# Fitting a nanobody to a BamD-like protein from Phaeodactylibacter

A surface that mixes oily side chains with charged and polar ones poses a chemical problem: a binder must shield the first kind from water without leaving the second buried and unpaired. Here a 126-residue nanobody faces such a surface, formed by helices and a loop of the outer membrane lipoprotein BamD-like domain-containing protein from Phaeodactylibacter. However plausible they look, the structures and binding effects below are computed, not measured.

Target sequence: MKTLNILTFALAALIFTACGDPSRMADEDKPKDRLAEEILALEGTLKKQMDNPTIDTASAVSLIIKSDLFADRFQQDSLTPHFLFKSGAVARGIGQYEKAIDLWDRVVTVYPDFEKVPESLFFQGFTYDNDLENMPKAEEKYEAFLQQFPKHPIAKDAKMLLAVVQSGKSANEVVKEFQQNNQATE

Starting nanobody: QVQLQESGGGLVMTGGSLRLSCAVSGRTLLSFIIAWFRQAPGKEREFVSGMEGLFGDAYSADSVKDRFTISRDKTKNTVYLQMNSLKPEDTAVYYCAAAKPGNNLRKTSPSQYDYWGQGTQVTVSS

Folding the sequences together gives this model.
Amino acid sequence: MKTLNILTFALAALIFTACGDPSRMADEDKPKDRLAEEILALEGTLKKQMDNPTIDTASAVSLIIKSDLFADRFQQDSLTPHFLFKSGAVARGIGQYEKAIDLWDRVVTVYPDFEKVPESLFFQGFTYDNDLENMPKAEEKYEAFLQQFPKHPIAKDAKMLLAVVQSGKSANEVVKEFQQNNQATE
Amino acid sequence: QVQLQESGGGLVMTGGSLRLSCAVSGRTLLSFIIAWFRQAPGKEREFVSGMEGLFGDAYSADSVKDRFTISRDKTKNTVYLQMNSLKPEDTAVYYCAAAKPGNNLRKTSPSQYDYWGQGTQVTVSS
């Protein structure tokens, strides 16, 4: 009976003291559900700012750091690839392009069955193409995407983007050639 | 480099319709958010409607969302603004603008856009 009373009192005390100062707890020590709730709250904060002319960079950086840590601590959690995927988009949005590519690389390599693997692979290519101007890497990612996911809804767009990267031609020239090729055979 | 050219402006009667075109050159529209702004005489440039180029997510100012529709033709590298039920207060120079998407935020301020067209006049008479 002593052990049951101590456990019941400790559980009740934990419940009541949970209103204390959770901000003192380091992210490394937070329970999984608390860290997940904080990441979700930051996602909500950033979504509400979608129409703002300025970006809350502090919230974006915090989301990226917490999502990295969540993935390191809880690799098998079902939320982990979701957090990696969304934090990649947030990282790209604040100009952390290499970080975005790294976060999406973890999605593609560690969680190959995750539903957003195709988008993760595509966005790596898109970021190499448009933000880093690394055409060899962009080509590699677009080709890998098209090989693995040829029926994906963005596959047509990926083909057009790849053609521009491969040719060095202007977008108008590539679009014109694409129209001619589509009318003839494709 | 990226260039934007508007067309399709003109004179139209109240209640009429008009479709504006924004031809994008130099790069594919897939890489940008494309938006329409307008500037009436003596007023500041104001947001009308915008679209993320890759996925086509659209957003519009409340004053026009029931009457104006933004769309794109990816094969023509062109963005359109369909304007229906036009009113005299829609009279303005209409500008096409482009910005890199960056984050997931919708862009409604002129200062967020890096590339601008020359504008096309829309005049709605009573």
């Amino acid at each position: 009976m002593k052990t049951l009373n101590i456990l019941t009192f400790a559980l009740a005390a934990l419940i009541f003291t949970a209103c204390g100062d959770p901000s003192r707890m380091a992210d490394e020590d937070k329970p999984k559900d608390r860290l997940a709730e904080e990441i979700l709250a930051l996602e909500g904060t950033l979504k509400k700012q979608m129409d703002n002319p300025t970006i809350d960079t502090a919230s974006a950086v915090s989301l990226i750091i917490k999502s990295d840590l969540f993935a390191d601590r809880f690799q098998q959690d079902s939320l982990t690839p979701h957090f990696l995927f969304k934090s990649g988009a947030v990282a790209r949005g604040i100009g952390q392009y290499e970080k975005a590519i790294d976060l999406w690389d973890r999605v593609v390599t560690v969680y190959p069955d995750f539903e957003k693997v195709p988008e993760s692979l595509f966005f790596q290519g898109f970021t190499y193409d448009n933000d880093l101007e690394n055409m060899p890497k962009a080509e590699e990612k677009y080709e890998a995407f098209l090989q693995q996911f040829p029926k994906h809804p963005i596959a047509k767009d990926a083909k057009m983007l790849l053609a521009v990267v491969q040719s060095g031609k202007s977008a108008n020239e590539v679009v014109k050639e694409f129209q001619q090729n589509n009318q003839a055979t494709e | 480099q990226v260039q934007l050219q508007e067309s399709g402006g003109g004179l139209v009667m109240t209640g009429g319709s008009l479709r504006l075109s924004c031809a994008v050159s130099g790069r594919t529209l897939l890489s940008f958010i494309i938006a329409w702004f307008r500037q009436a005489p003596g007023k500041e440039r104001e947001f009308v409607s915008g679209m993320e180029g890759l996925f086509g997510d659209a957003y519009s100012a409340d004053s026009v969302k029931d009457r104006f529709t933004i769309s794109r033709d990816k094969t023509k590298n062109t963005v359109y603004l369909q304007m229906n039920s036009l009113k005299p207060e829609d009279t303005a120079v209409y500008y096409c603008a482009a910005a890199k998407p960056g984050n997931n935020l919708r862009k409604t301020s002129p200062s967020q856009y890096d590339y601008w067209g020359q504008g096309t006049q829309v005049t709605v008479s009573s």

Numbering is sequential along each chain and follows no antibody scheme. Target residues are always identified as such; all others belong to the nanobody. Each round mutates the current lead, the best design so far.

## Round 1: R27Y

Should R27Y go into affinity maturation? No; it is predicted to undermine binding. In the starting design, R27 in CDR1 only grazes target D129, N130 and A171. With tyrosine there, the nanobody cannot be placed reliably, so contacts cannot explain the loss. The starting design remains the current lead.

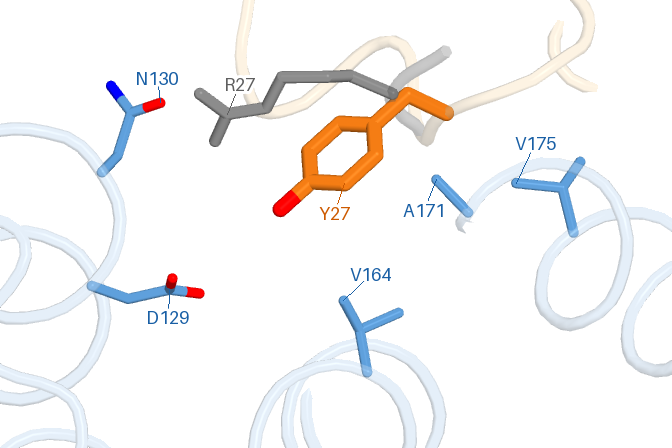
R27Y is shown with the old side chain in gray, the new one in orange, and target residues including D129, N130 and A171 in blue. These views use one predicted model apiece and draw its polar contacts as dashes; the text counts only contacts that most of the models share.

## Round 2: N103L

Can I order N103L without worrying about losing binding? Yes, binding is expected to improve. N103 in CDR3 rests against target I55 and G93. Leucine keeps both contacts and adds target V90, and this nonpolar patch probably suits a hydrocarbon better than an amide that needs hydrogen-bond partners. N103L is carried forward.

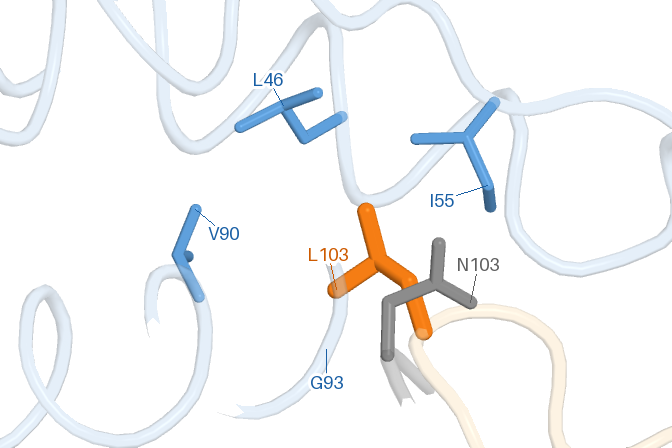
N103L is shown with target L46, I55, V90 and G93.

## Round 3: R106D

Suppose R106D were present. Would the nanobody become a poorer binder? Yes, a far poorer one in the prediction. R106 in CDR3 forms a salt bridge with target D51, whereas aspartate lies against target P53. The nanobody shifts, and N104 loses its hydrogen bond to the backbone of target N52. Reversing the charge opposite an acidic residue is the likely cause, and R106 stays.

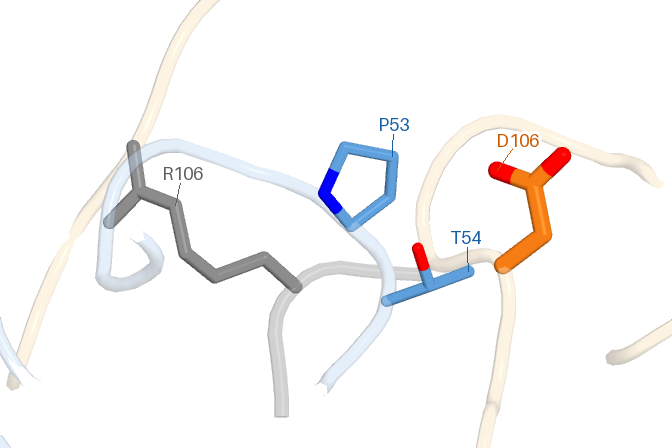
R106D is shown with target P53 and T54, the old binder laid onto the new pose.

## Round 4: P101Y

Is P101Y likely to harm binding? No, it is predicted to help. P101 in CDR3 hardly reaches target R92, while tyrosine packs against target F126. Framework N77 also gains contact with target V175. Bringing two aromatic rings together plausibly buries more nonpolar surface. P101Y joins N103L in the current lead.

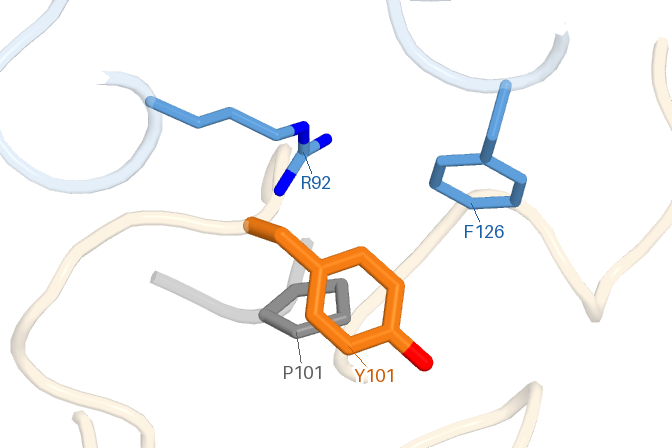
P101Y is shown with target R92 and F126.

## Round 5: R27S, L30P, G102S, N104W

Which direction does binding move with R27S, L30P, G102S and N104W? Sharply downward, by prediction. In the current lead, R27 has a salt bridge to target D129 and a hydrogen bond to target N130; serine makes neither. L30 in CDR1 covers target D157 and L161, but proline keeps only the former. S102 merely brushes target R92.

W104 trades the hydrogen bond to target N52 for packing against target L46 and V90, while L103 loses target I55 and G93. New contacts, including a salt bridge from K100 to target D131, apparently cannot compensate. No single mutation can be blamed, and none is kept.

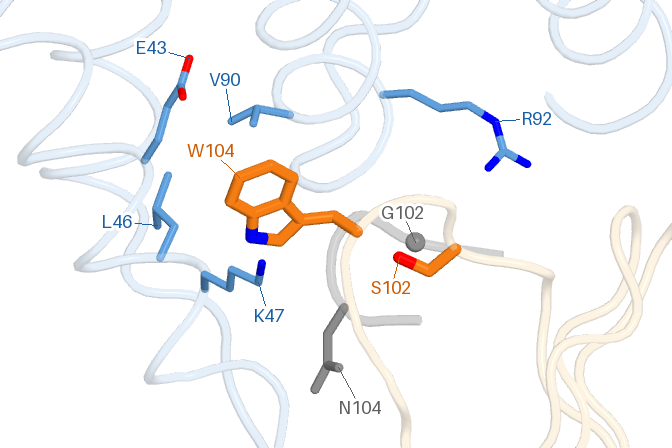
N104W and G102S are shown with target L46, V90 and R92, the old binder laid onto the new pose.

## Round 6: G102K

How does G102K alter recognition of the target? Modelled recognition becomes much worse. G102 in CDR3 makes only glancing contact with target G93, and lysine does little more with target R92. Here the new charge finds no partner. N104 also loses its bond to target N52, and framework T75 its packing against target Q179, suggesting a wider disturbance. The current lead stands.

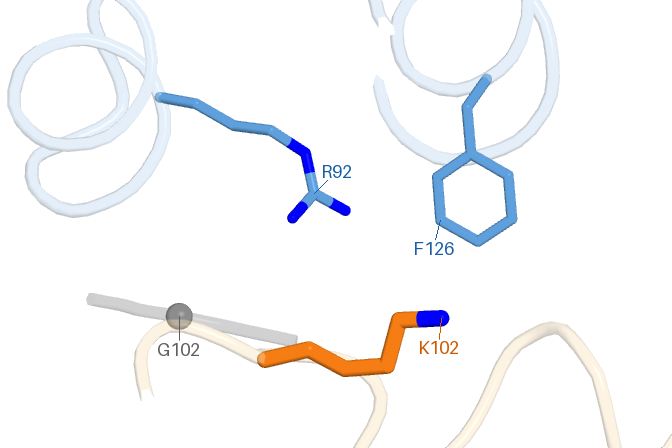
G102K is shown with target R92 and F126, the old binder laid onto the new pose.

## Round 7: L30Y, F55Y, Y101F, L103R

Should L30Y, F55Y, Y101F and L103R go into affinity maturation together? No; they are predicted to undermine binding severely. All four original residues make packing contacts, including F55 in CDR2 with target F123 and I154. Arginine at 103 would bring charge to a nonpolar patch, but no dependable complex emerges, so the cause is unresolved. The set is dropped.

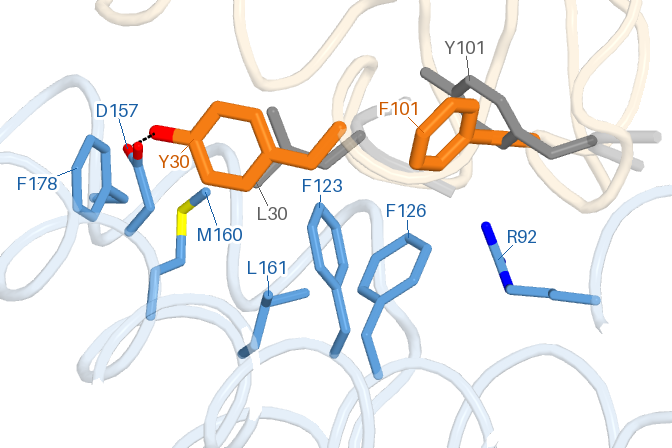
L30Y and Y101F are shown with target R92, F126, D157 and L161.

## Round 8: L103G

Can I order L103G without risking weaker binding? No, predicted binding drops. Glycine gives up leucine's packing against target I55, V90 and G93, making only a backbone-to-backbone hydrogen bond with the last. Nearby gains, such as Y101 against target R92, seem too little to offset uncovering the patch. L103 remains in the current lead.

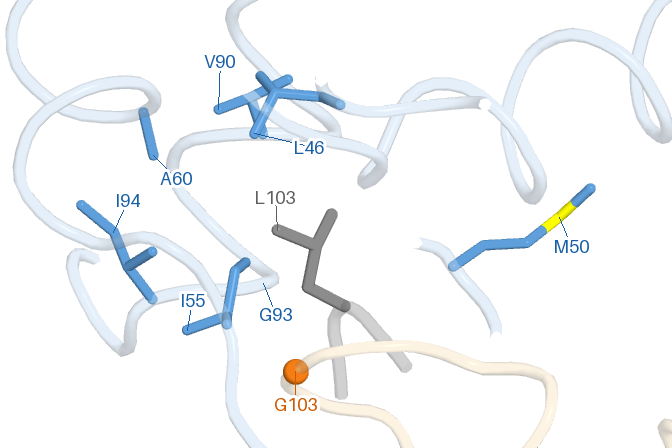
L103G is shown with target I55, V90, G93 and I94.

## Round 9: T28F, S31Y, F55L, Y101F

Suppose T28F, S31Y, F55L and Y101F were present. Would binding be poorer? Yes, it is computed to be much poorer. In CDR1, F28 packs against target M160, L161, A171 and V175, where threonine made little contact. Y31 replaces serine's hydrogen bond to target N130 with one to target D129 and broad packing. F101 meets target R92 and F126.

Meanwhile, L55 loses most of phenylalanine's contact, and R27 loses its salt bridge to target D129. Added packing may not repay a displaced charge pair, though the four effects cannot be separated. The current lead is unchanged.

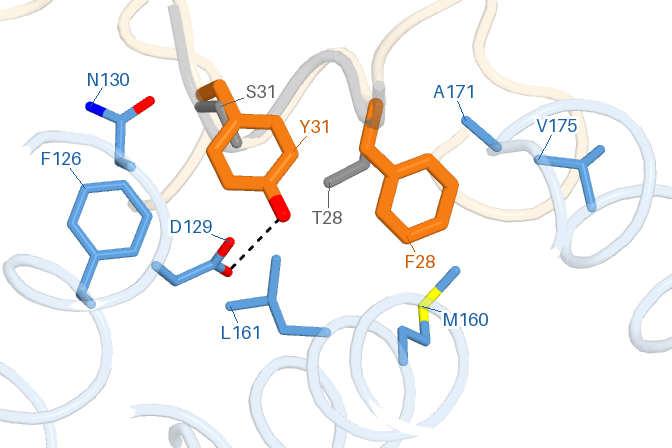
T28F and S31Y are shown with target D129, N130, M160, L161 and V175.

## Round 10: R27I

Is R27I likely to harm binding? Yes, the predicted harm is large. Isoleucine only skims target A171 and cannot reproduce arginine's salt bridge to target D129 or hydrogen bond to target N130. Smaller packing changes occur elsewhere, but this single mutation suggests that arginine's reach and charge matter. R27 stays.

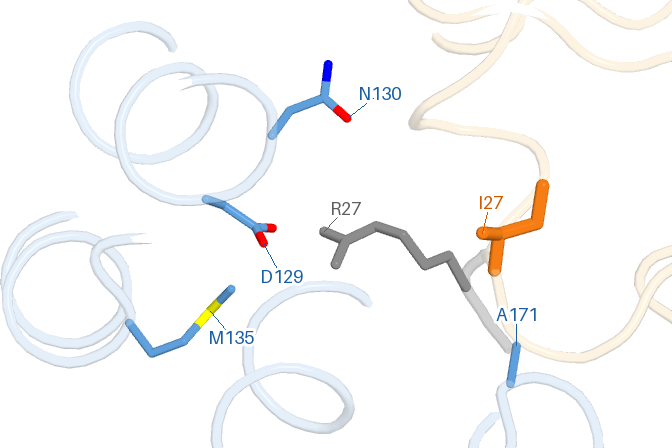
R27I is shown with target D129, N130, M135 and A171.

## Round 11: L103V, N104I, L105Y, R106Y

Which direction does binding move with L103V, N104I, L105Y and R106Y? The prediction falls steeply. The shorter V103 has no lasting contact, and I104 loses the bond to target N52 while scarcely reaching target A89 and V90. Y105 gains packing against target L46, and Y106 meets target M50 but forfeits the salt bridge to target D51. Adding hydrophobic residues to CDR3 seems insufficient when the patch is left poorly covered. None is retained.

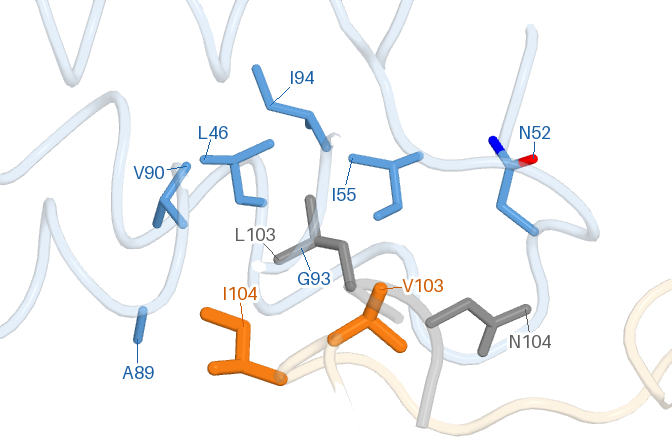
L103V and N104I are shown with target N52, I55, A89, V90 and G93.

## Round 12: S31F, Y101F, R106E, Q112H

How do S31F, Y101F, R106E and Q112H alter recognition? It is predicted to worsen greatly. F31 exchanges serine's hydrogen bond for packing around target N130, and F101 still meets target F126. E106 loses the salt bridge to target D51, while H112 in CDR3 loses glutamine's hydrogen bond to the backbone of target P53.

The nanobody moves, and R27's salt bridge breaks too. As in round 9, a ring at 31 may be crowding it. The set is discarded.

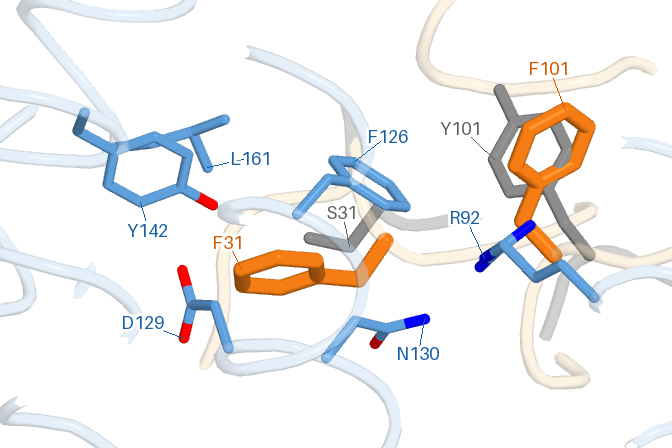
S31F and Y101F are shown with target R92, F126, D129 and N130.

## Round 13: R27Y, S31N, Y101R, G102L

Should R27Y, S31N, Y101R and G102L go into affinity maturation? No; computed binding is far weaker. Y27 offers target D129 a hydrogen bond in place of a salt bridge, while N31 preserves the bond to target N130. R101 still packs against target F126 but puts positive charge near target R92, and L102 makes only light contacts. The pose changes as well. Poorer charge matching may contribute, and the current lead stands.

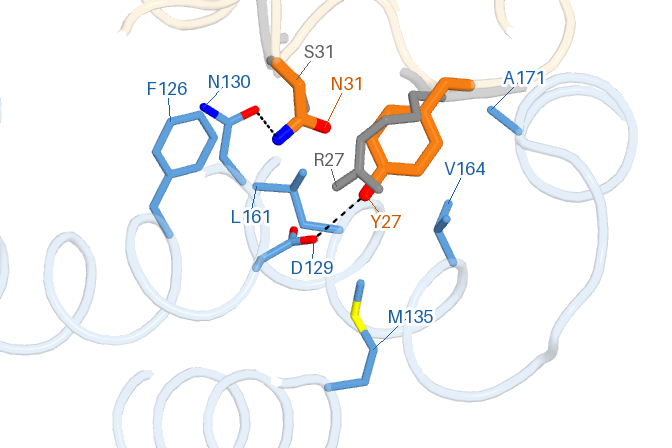
R27Y and S31N are shown with target F126, D129 and N130, the old binder laid onto the new pose.

## Round 14: F55S, G102K, L103G, N104L

Can I order F55S, G102K, L103G and N104L without worrying about losing binding? Yes, binding is predicted to improve. G103 has no steady contact, but L104 gives up asparagine's hydrogen bond and takes over the patch at target I55, V90 and G93. K102 now forms a salt bridge with target D131 and a hydrogen bond with target Y97. S55 lets go of target F123 and I154, and neighbouring L54 picks up the former.

G102K and L103G each lower predicted binding alone. Here, glycine's flexibility may let lysine reach its partners while the relocated leucine covers the patch. The credit belongs to the combination, and all four enter the current lead.

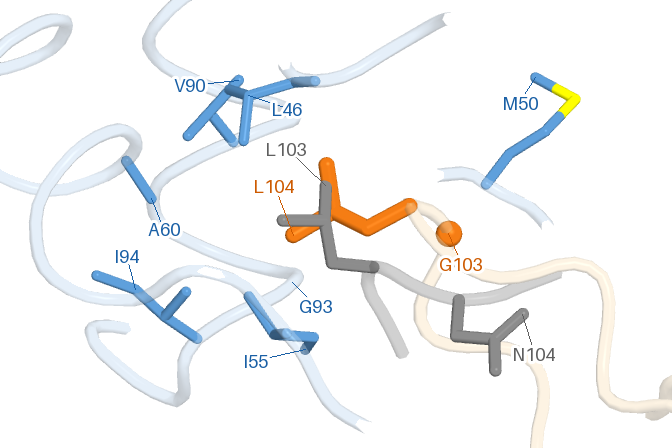
N104L and L103G are shown with target I55, V90, G93 and I94.

## Round 15: S31D

Suppose S31D were present. Would the nanobody become a poorer binder? Yes, it is expected to be much poorer. Serine's hydrogen bond to target N130 disappears, and aspartate sits loosely by target F126, N130 and L161. K100 gains a bond to the backbone of target N130, but an unpaired charge beside nonpolar residues probably costs more. S31 stays.

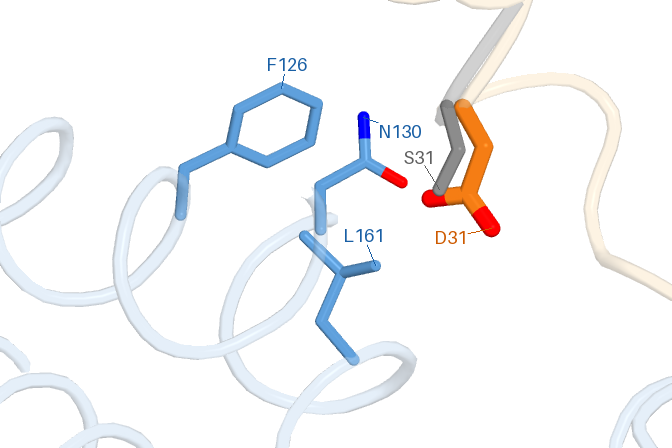
S31D is shown with target F126, N130 and L161.

## The resulting design

The best design comes from round 14 and is predicted to bind far better than the start, with a confidently modelled interface. Relative to the start, it carries F55S, P101Y, G102K, N103G and N104L.

Final nanobody: QVQLQESGGGLVMTGGSLRLSCAVSGRTLLSFIIAWFRQAPGKEREFVSGMEGLSGDAYSADSVKDRFTISRDKTKNTVYLQMNSLKPEDTAVYYCAAAKYKGLLRKTSPSQYDYWGQGTQVTVSS

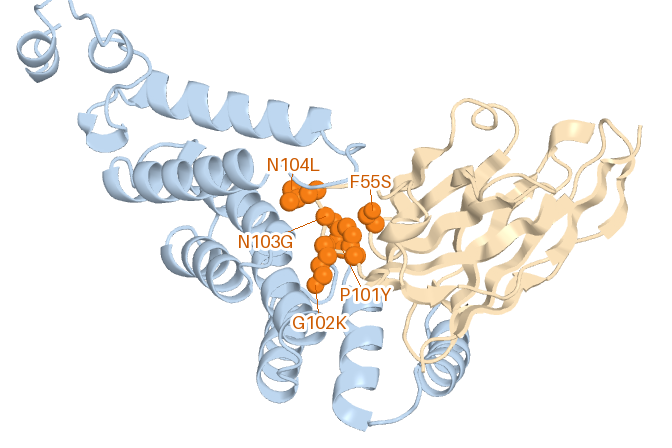
The whole final complex is shown with the target in pale blue, the binder in pale orange, and side chains that differ from the start as orange spheres.

## What this target wants from a binder

The predictions favor positive side chains facing the target's acids: R27 at target D129, R106 at target D51 and, in the remodelled CDR3, K102 at target D131. They also favor a leucine over target I55, V90 and G93, supplied from either 103 or 104, a tyrosine at 101 against target F126, and a small, neutral hydrogen-bonding residue at 31 for target N130.

Nonpolar L30, L54 and L105, the hydrogen bond from Q112, and framework K74's salt bridge to target D157 support the modelled interface, though none is tested alone.

The predictions argue against replacing R27, putting acids at 31 or 106, and leaving the nonpolar patch uncovered. Large rings at 31 also look risky, although they appear only alongside other mutations. Neighbouring CDR3 mutations are best judged together, because what one residue can reach depends on those beside it.